Q: What are the two sequences?

A: The target is the sulfur transfer complex subunit TusB, from Pasteurellaceae: MLYTFSQAVYDKNELNRYFQYMNEDDAVVLWQDGVLLAIKETDLLAESKAPIYVLDTDVQARGLVDLINDNWLISSDDLTELTNEVTPQFAL

The starting binder is a nanobody of 124 residues: QVQLQESGGGLVQAGGSLRLSCAASEHTFSLYNMGWFRQAPGKEREFVAAIIPFSGRTYYADSVKGRFTISRDNAKRTQYLQMSSLKPEDTAVYYCAAVRRNDGGRRESDFDYWGQGTQVTVSS

The predicted pose of the binder on its target:
């Protein structure tokens, strides 16, 4: 399952449950305002079983490039490929 | 489970070149962080190179920078290690490694899946 997070704020208990439910075959995308989770939820993301991806253009637009793990950054073309390979999508 | 198989090892003279390959059995190969490690006799297994998915950003141990090039071909589900300007100190068993997590670790414990290794011997 592809978990796509578009918001800067989520209910903490719900957020924790999503990450507990995930496994290594899932993936996480942070995009739009959701890129702020990479700053606000560092401990949760560090413990994630699923790989974390962050859309590079949304990071750059918010001036966050120096604050986010470079290994997580993807382009828009990469995001399209990811949505084709990891299904279904759960948009949040 | 991904299965990894190295090939291309052998004997080569110092200053020579060799290309290692690692084939993967997994449809989602394009999502894996891929790496190479090596172990010389009597030494700990050490990081050599890694390539991340999508951006294809590469990382190298200082001892191999400028001489070794890691690459991947997602259509063939294969990664490569092009080794040039080989030295006797490069003699080791070379291991292919893979992991889905993308947290940037380069230690042996950061990789979940391993090949059986291929011997590289560089004669002086």
């Amino acid at each position: 399952m592809l978990y796509t997070f578009s918001q800067a704020v989520y209910d903490k208990n719900e957020l924790n449950r999503y990450f507990q439910y995930m496994n290594e075959d899932d993936a996480v995308v942070l995009w739009q305002d959701g890129v702020l989770l990479a700053i606000k939820e560092t401990d949760l993301l560090a413990e994630s079983k699923a790989p974390i991806y962050v859309l590079d253009t949304d990071v750059q637009a918010r001036g966050l490039v120096d604050l986010i793990n470079d290994n997580w950054l993807i382009s828009s073309d990469d995001l399209t490929e990811l949505t084709n390979e990891v299904t279904p999508q759960f948009a949040l | 489970q991904v299965q990894l198989q190295e090939s291309g090892g052998g004997l080569v003279q110092a200053g020579g070149s060799l290309r290692l390959s690692c084939a993967a059995s997994e449809h989602t190969f394009s999502l894996y962080n891929m790496g190479w490690f090596r172990q010389a006799p009597g030494k700990e297994r050490e990081f050599v190179a890694a390539i991340i998915p999508f951006s294809g950003r590469t990382y190298y141990a200082d001892s191999v920078k400028g001489r070794f090039t890691i690459s991947r071909d997602n259509a063939k589900r294969t990664q490569y290690l092009q080794m040039s300007s080989l030295k006797p100190e490069d003699t080791a068993v070379y291991y292919c490694a893979a992991v889905r997590r993308n947290d940037g670790g380069r230690r042996e414990s950061d990789f979940d899946y391993w090949g059986q290794g291929t011997q590289v011997t560089v004669s002086s």

Numbering runs sequentially along each chain, with no antibody scheme. All structures and binding effects here are predicted rather than measured.

Q: Where does the nanobody sit?

A: Its CDR2 loop places F54 against a patch formed by the target's Y53, I74, D78, E81 and L82. Nearby, binder R57 makes a salt bridge with target D70, and binder Y59 hydrogen-bonds to target N71. In CDR3, R100 hydrogen-bonds to the backbone of target E24 and D25, and N102 to that of target I52. Binder Y113 hydrogen-bonds to target E24, which also has the like-charged binder D112 close by.

Q: What does G104Y do in the binder's CDR3?

A: It ranks worse than the starting design, which remains the current lead. The glycine only grazes target N71, and the tyrosine finds no lasting contact. Binder I52 gains a contact with target N71, but binder Y113 loses its bond to target E24. The ring seems to add bulk without finding a partner.

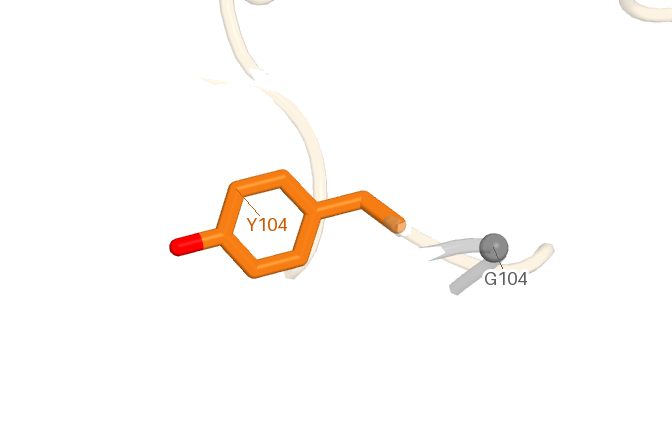
G104Y, with no target residue near enough to draw; close-ups show old side chains in gray, new ones in orange and target residues in blue. Throughout, dashed lines are the polar contacts of just the one model drawn; some don't hold up in repeat predictions, and the text doesn't count them.

Q: What about F54G, in CDR2?

A: This mutation is predicted to be very harmful. The phenylalanine rests on target Y53, I74, D78, E81 and L82, whereas the glycine mutant has no reliable docked position. Removing the side chain probably leaves that patch uncovered and costs the loop an anchor.

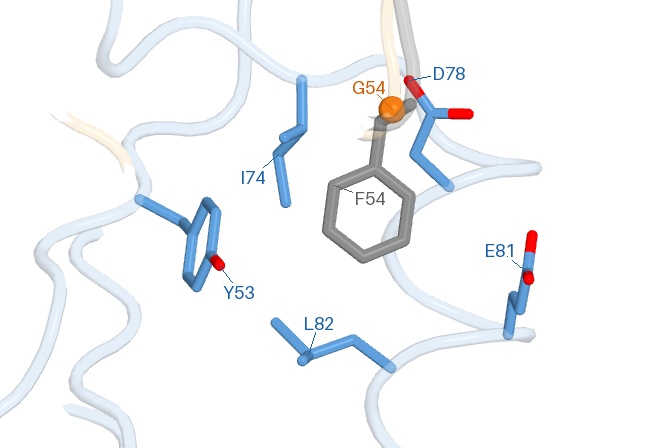
F54G with target Y53, I74, D78, E81 and L82.

Q: And F54L?

A: It ranks better and becomes the current lead. Leucine covers the same target residues as phenylalanine, so the patch apparently accepts a nonpolar side chain without a ring. Elsewhere, binder S30 gains a hydrogen bond to target E81, binder I52 meets target N71, and binder N102 trades packing on target W72 for Y53. Target E24 loses its bond to binder Y113, but also its unfavorable neighbor, binder D112. The smaller side chain may let the loops settle differently.

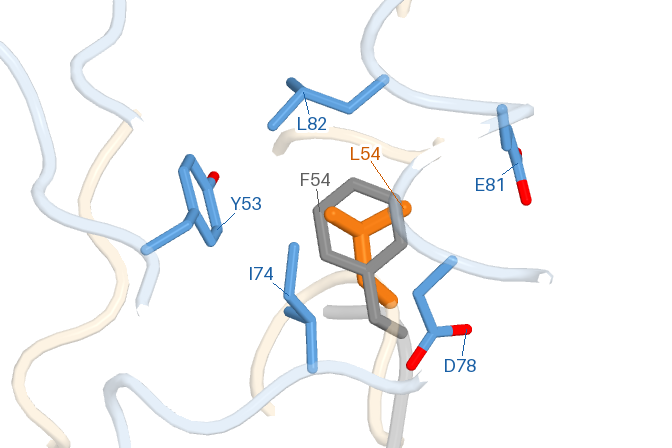
F54L with target Y53, I74, D78, E81 and L82.

Q: How does F111Y fare in CDR3?

A: It is predicted to be helpful and is carried forward. The mutation adds a hydroxyl to the ring, but neither residue keeps steady contact with the target, so the contacts do not explain the gain.

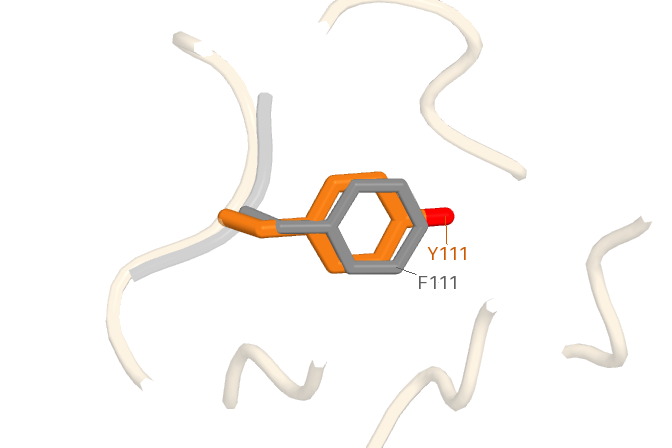
F111Y, with no target residue near enough to draw.

Q: What happens with S55L, in CDR2?

A: The complex is predicted to be strongly destabilized. Serine lightly brushes target L73 and D78, and with leucine the binder has no dependable placement. A bulky side chain that cannot hydrogen-bond may be a poor match for the polar groups along this stretch of the target.

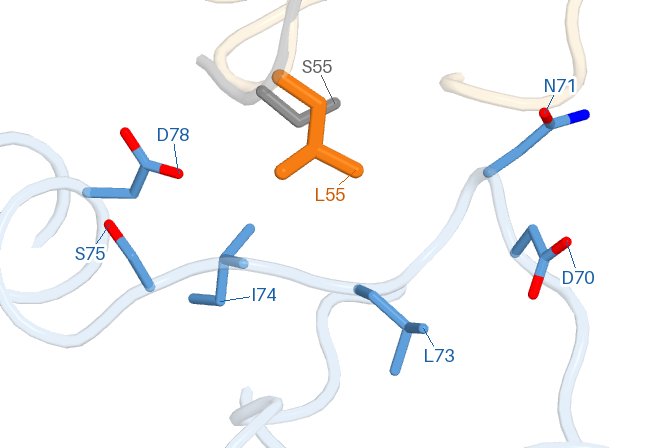
S55L with target D70, N71, L73, I74, S75 and D78.

Q: And R101V, in CDR3?

A: This mutant ranks far worse than the current lead. Arginine donates hydrogen bonds to the backbone of target S48 and K49. Valine is short and has no side-chain donor, which plausibly explains why the mutant cannot be placed with confidence.

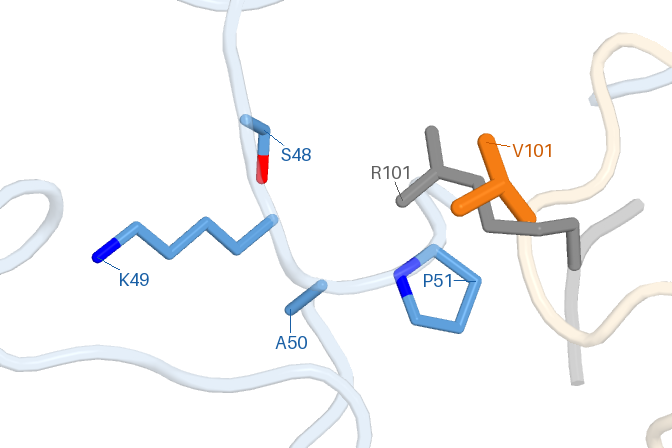
R101V with target S48, K49, A50 and P51.

Q: What comes of pairing S55N with D112S?

A: Together they are predicted to stabilize the complex, and both enter the current lead. Where serine hardly touches the target, binder N55 hydrogen-bonds to the backbone of target D70, N71 and L73. Asparagine is close to leucine in size, which suggests that polarity matters here. Binder position 112 sheds a negative charge but has no steady target contact before or after. The new bonds are an appealing explanation, though neither mutation is tested alone.

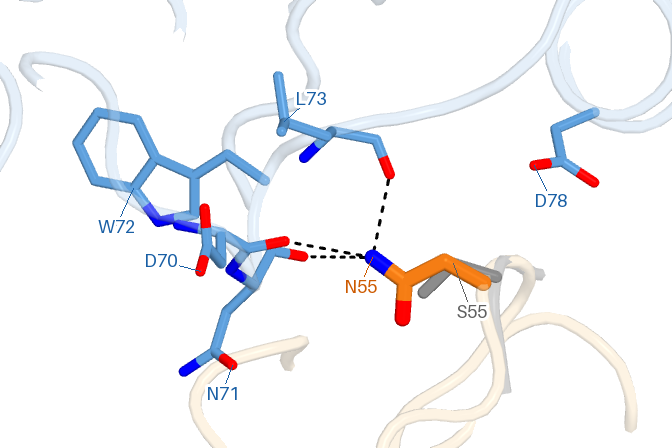
S55N with target D70, N71, W72, L73 and D78.

Q: How about N102W with D103Y, both in CDR3?

A: The pair is predicted to be very harmful. In the current lead, binder N102 bonds to the backbone of target I52 and lies against target Y53, while the backbone of binder D103 bonds to target N71. The mutant has no trustworthy pose. Large rings may crowd this close-fitting segment, but their separate effects are unknown.

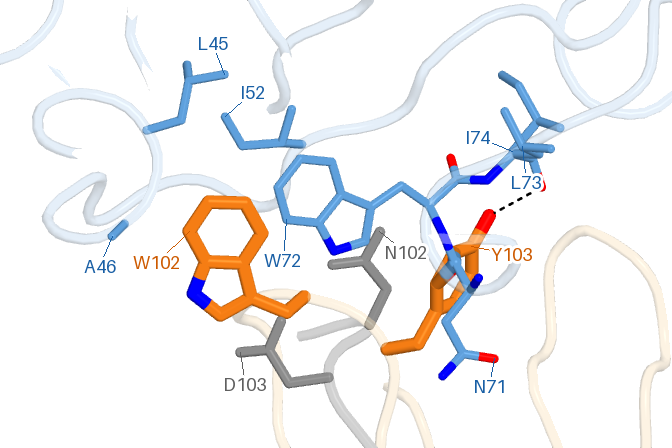
N102W and D103Y with target L45, A46, I52, N71, W72, L73 and I74.

Q: What does R101L do?

A: It ranks worse, though by less than the valine mutant does. Leucine lies against target A50 and P51, and binder L31 picks up a contact with target L82. That nonpolar packing seems not to repay the loss of arginine's hydrogen bonds to the backbone of target S48 and K49.

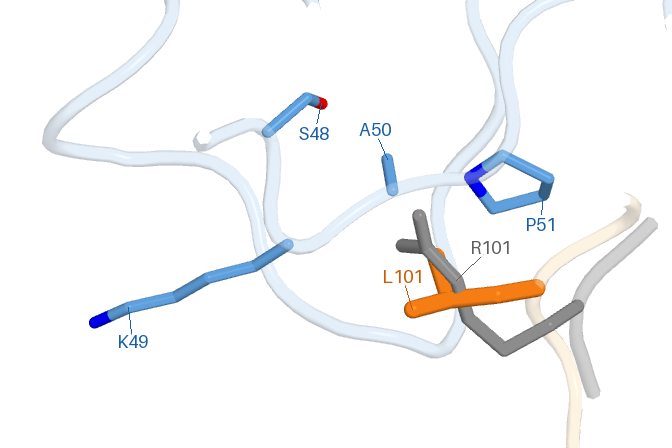
R101L with target S48, K49, A50 and P51.

Q: And P53A, in CDR2?

A: This mutant ranks better and takes over as the current lead. The proline only skims target Y53, and alanine makes no steady contact, so the effect is probably indirect, perhaps through a less constrained loop. CDR3 contacts shift as well. Binder R101 bonds to the backbone of target A46 in place of K49, and binder N102 packs against target P51 in place of Y53. The backbone bond to target N71 passes from binder D103 to N102.

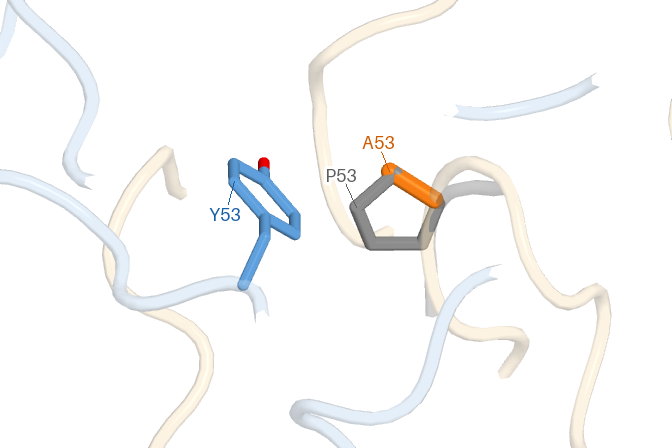
P53A with target Y53.

Q: What about R101P together with D103M?

A: They are predicted to destabilize the complex severely. Binder R101 bonds to the backbone of target A46 and S48, and binder D103 bonds to target W72 and, through its own backbone, to target N69. The mutant has no convincing pose. Both polar side chains are gone and proline restricts the backbone, so the loss cannot be pinned on either mutation.

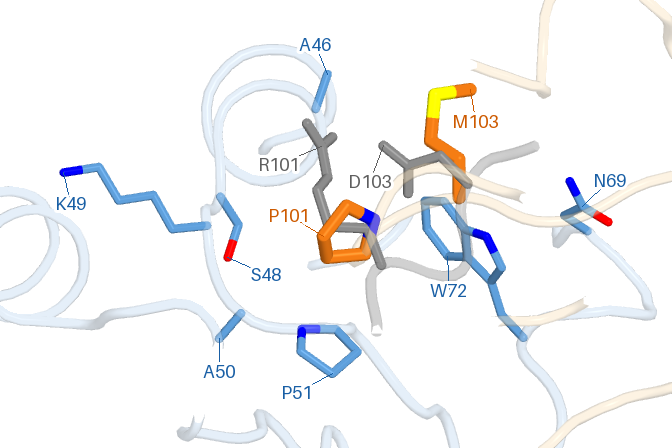
R101P and D103M with target A46, S48, K49, A50, P51, N69 and W72.

Q: How does L54K compare?

A: It ranks far worse. Leucine's packing on target Y53, I74, D78, E81 and L82 gives way to an uncertain placement. Although D78 and E81 are acidic, the spot seems to want nonpolar cover, and burying lysine's charge beside target I74 and L82 would be costly.

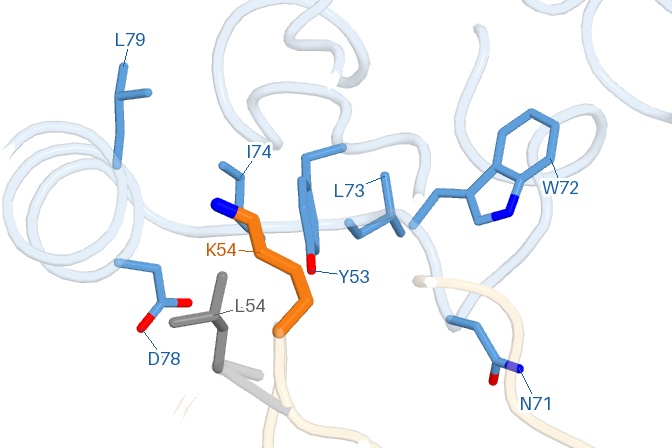
L54K with target Y53, N71, W72, L73, I74, D78 and L79.

Q: And I52L in CDR2, combined with R101A?

A: The combination is predicted to be very harmful. Binder L52 rests on target N71 just as isoleucine does, but A101 only grazes target P51 and cannot make arginine's bonds to target A46 and S48. Binder N102 gains packing on target I52 and W72, while hydrogen bonds from binder N55, N102 and D103 to target D70, N71 and N69, respectively, disappear. Losing arginine is the likelier cause, though this mutant does not isolate it.

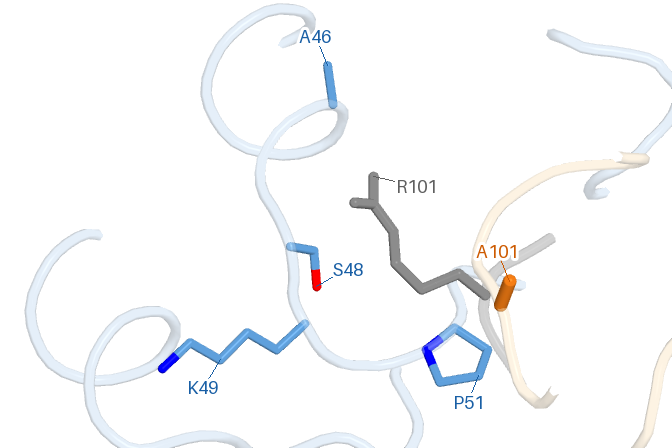
R101A with target A46, S48, K49 and P51.

Q: What does R101W do on its own?

A: A large destabilization is predicted. Tryptophan leans on target P51 instead of bonding to the backbone of target A46 and S48. Next door, binder N102 loses its hydrogen bonds to target N71 and W72, and binder D103 swaps a backbone bond to target N69 for a side-chain one. Size alone apparently cannot replace arginine.

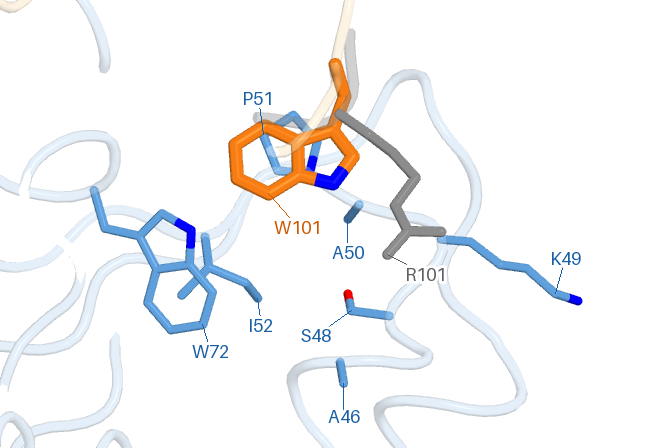
R101W with target A46, S48, K49, A50, P51, I52 and W72.

Q: And R101Y?

A: It too ranks far worse. Tyrosine packs against target P51, and its hydroxyl does not reproduce arginine's bonds. Binder D103 makes the same swap at target N69, binder N102 loses its backbone bond to target N71, and binder R57 loses its bond to the backbone of target D70. Across these mutants, arginine's long reach and hydrogen-bond donors seem to be what counts.

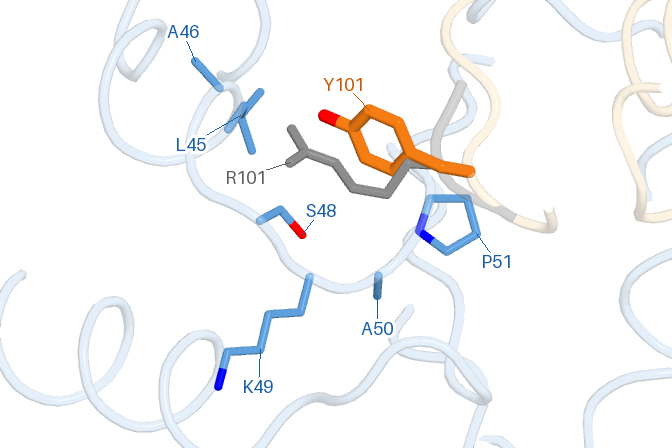
R101Y with target L45, A46, S48, K49, A50 and P51.

Q: What happens with L54R?

A: It is predicted to be very harmful. Leucine's contacts with the patch around target Y53, I74 and L82 are replaced by no clear binding mode. As with lysine, the nearby acids apparently do not make up for putting a charge on a largely nonpolar surface.

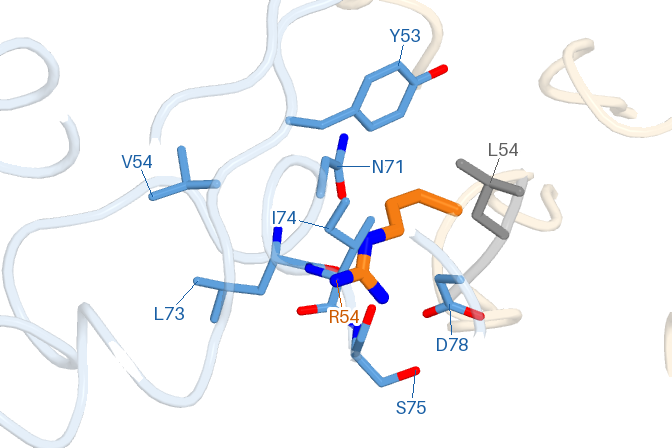
L54R with target Y53, V54, N71, L73, I74, S75 and D78.

Q: How about L54N with Y113M, in CDR3?

A: This mutant ranks far worse, leaving the current lead unchanged. Binder L54 covers the same patch and binder Y113 hydrogen-bonds to target E24, while the mutant has no reliable pose. A polar amide at 54 would fit the pattern of losses there, but methionine also lacks tyrosine's hydroxyl, so either could contribute.

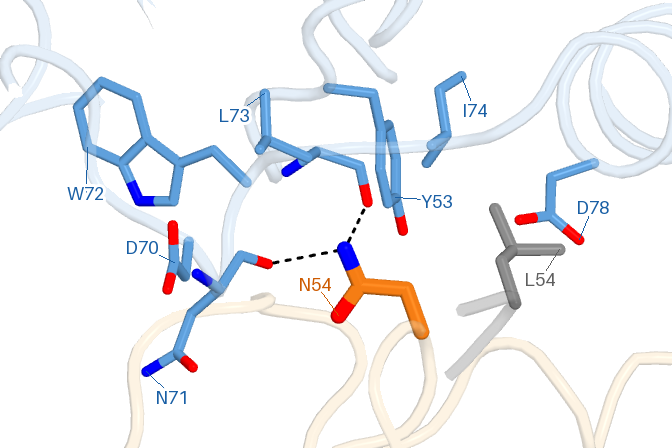
L54N with target Y53, D70, N71, W72, L73, I74 and D78.

Q: Which design comes out best overall?

A: The one carrying P53A, F54L, S55N, F111Y and D112S. It ranks far better than the start, and its interface is predicted with confidence.

Its sequence is: QVQLQESGGGLVQAGGSLRLSCAASEHTFSLYNMGWFRQAPGKEREFVAAIIALNGRTYYADSVKGRFTISRDNAKRTQYLQMSSLKPEDTAVYYCAAVRRNDGGRRESDYSYWGQGTQVTVSS

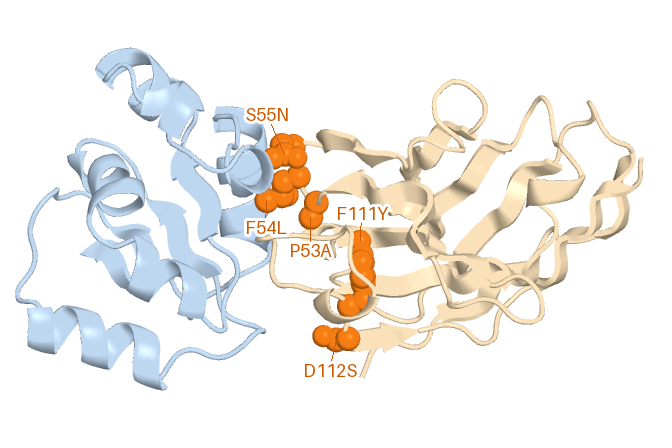
The whole final complex, with the target in pale blue, the binder in pale orange and side chains that differ from the start as orange spheres.

Q: What does this target want from a binder?

A: The predictions favor a nonpolar side chain at binder position 54, with leucine ahead of phenylalanine, covering the target patch around Y53, I74 and L82. Beside it they favor a polar residue at 55, with asparagine reaching the backbone of target D70, N71 and L73. Binder R57 and Y59 add bonds to target D70 and N71, though neither is varied here.

In CDR3 they favor arginine at 101, bonding to the backbone of target A46 and S48. The compact binder residues N102, D103 and G104 hydrogen-bond along target N69, N71 and W72, while binder R100 and Y113 hold the region around target E24. Alanine at binder position 53 and tyrosine at 111 are also preferred, without steady contacts of their own.

The predictions argue against glycine or a positive charge at binder position 54, leucine at 55, aliphatic or aromatic replacements for R101, and large rings at 104 or at 102 and 103 together.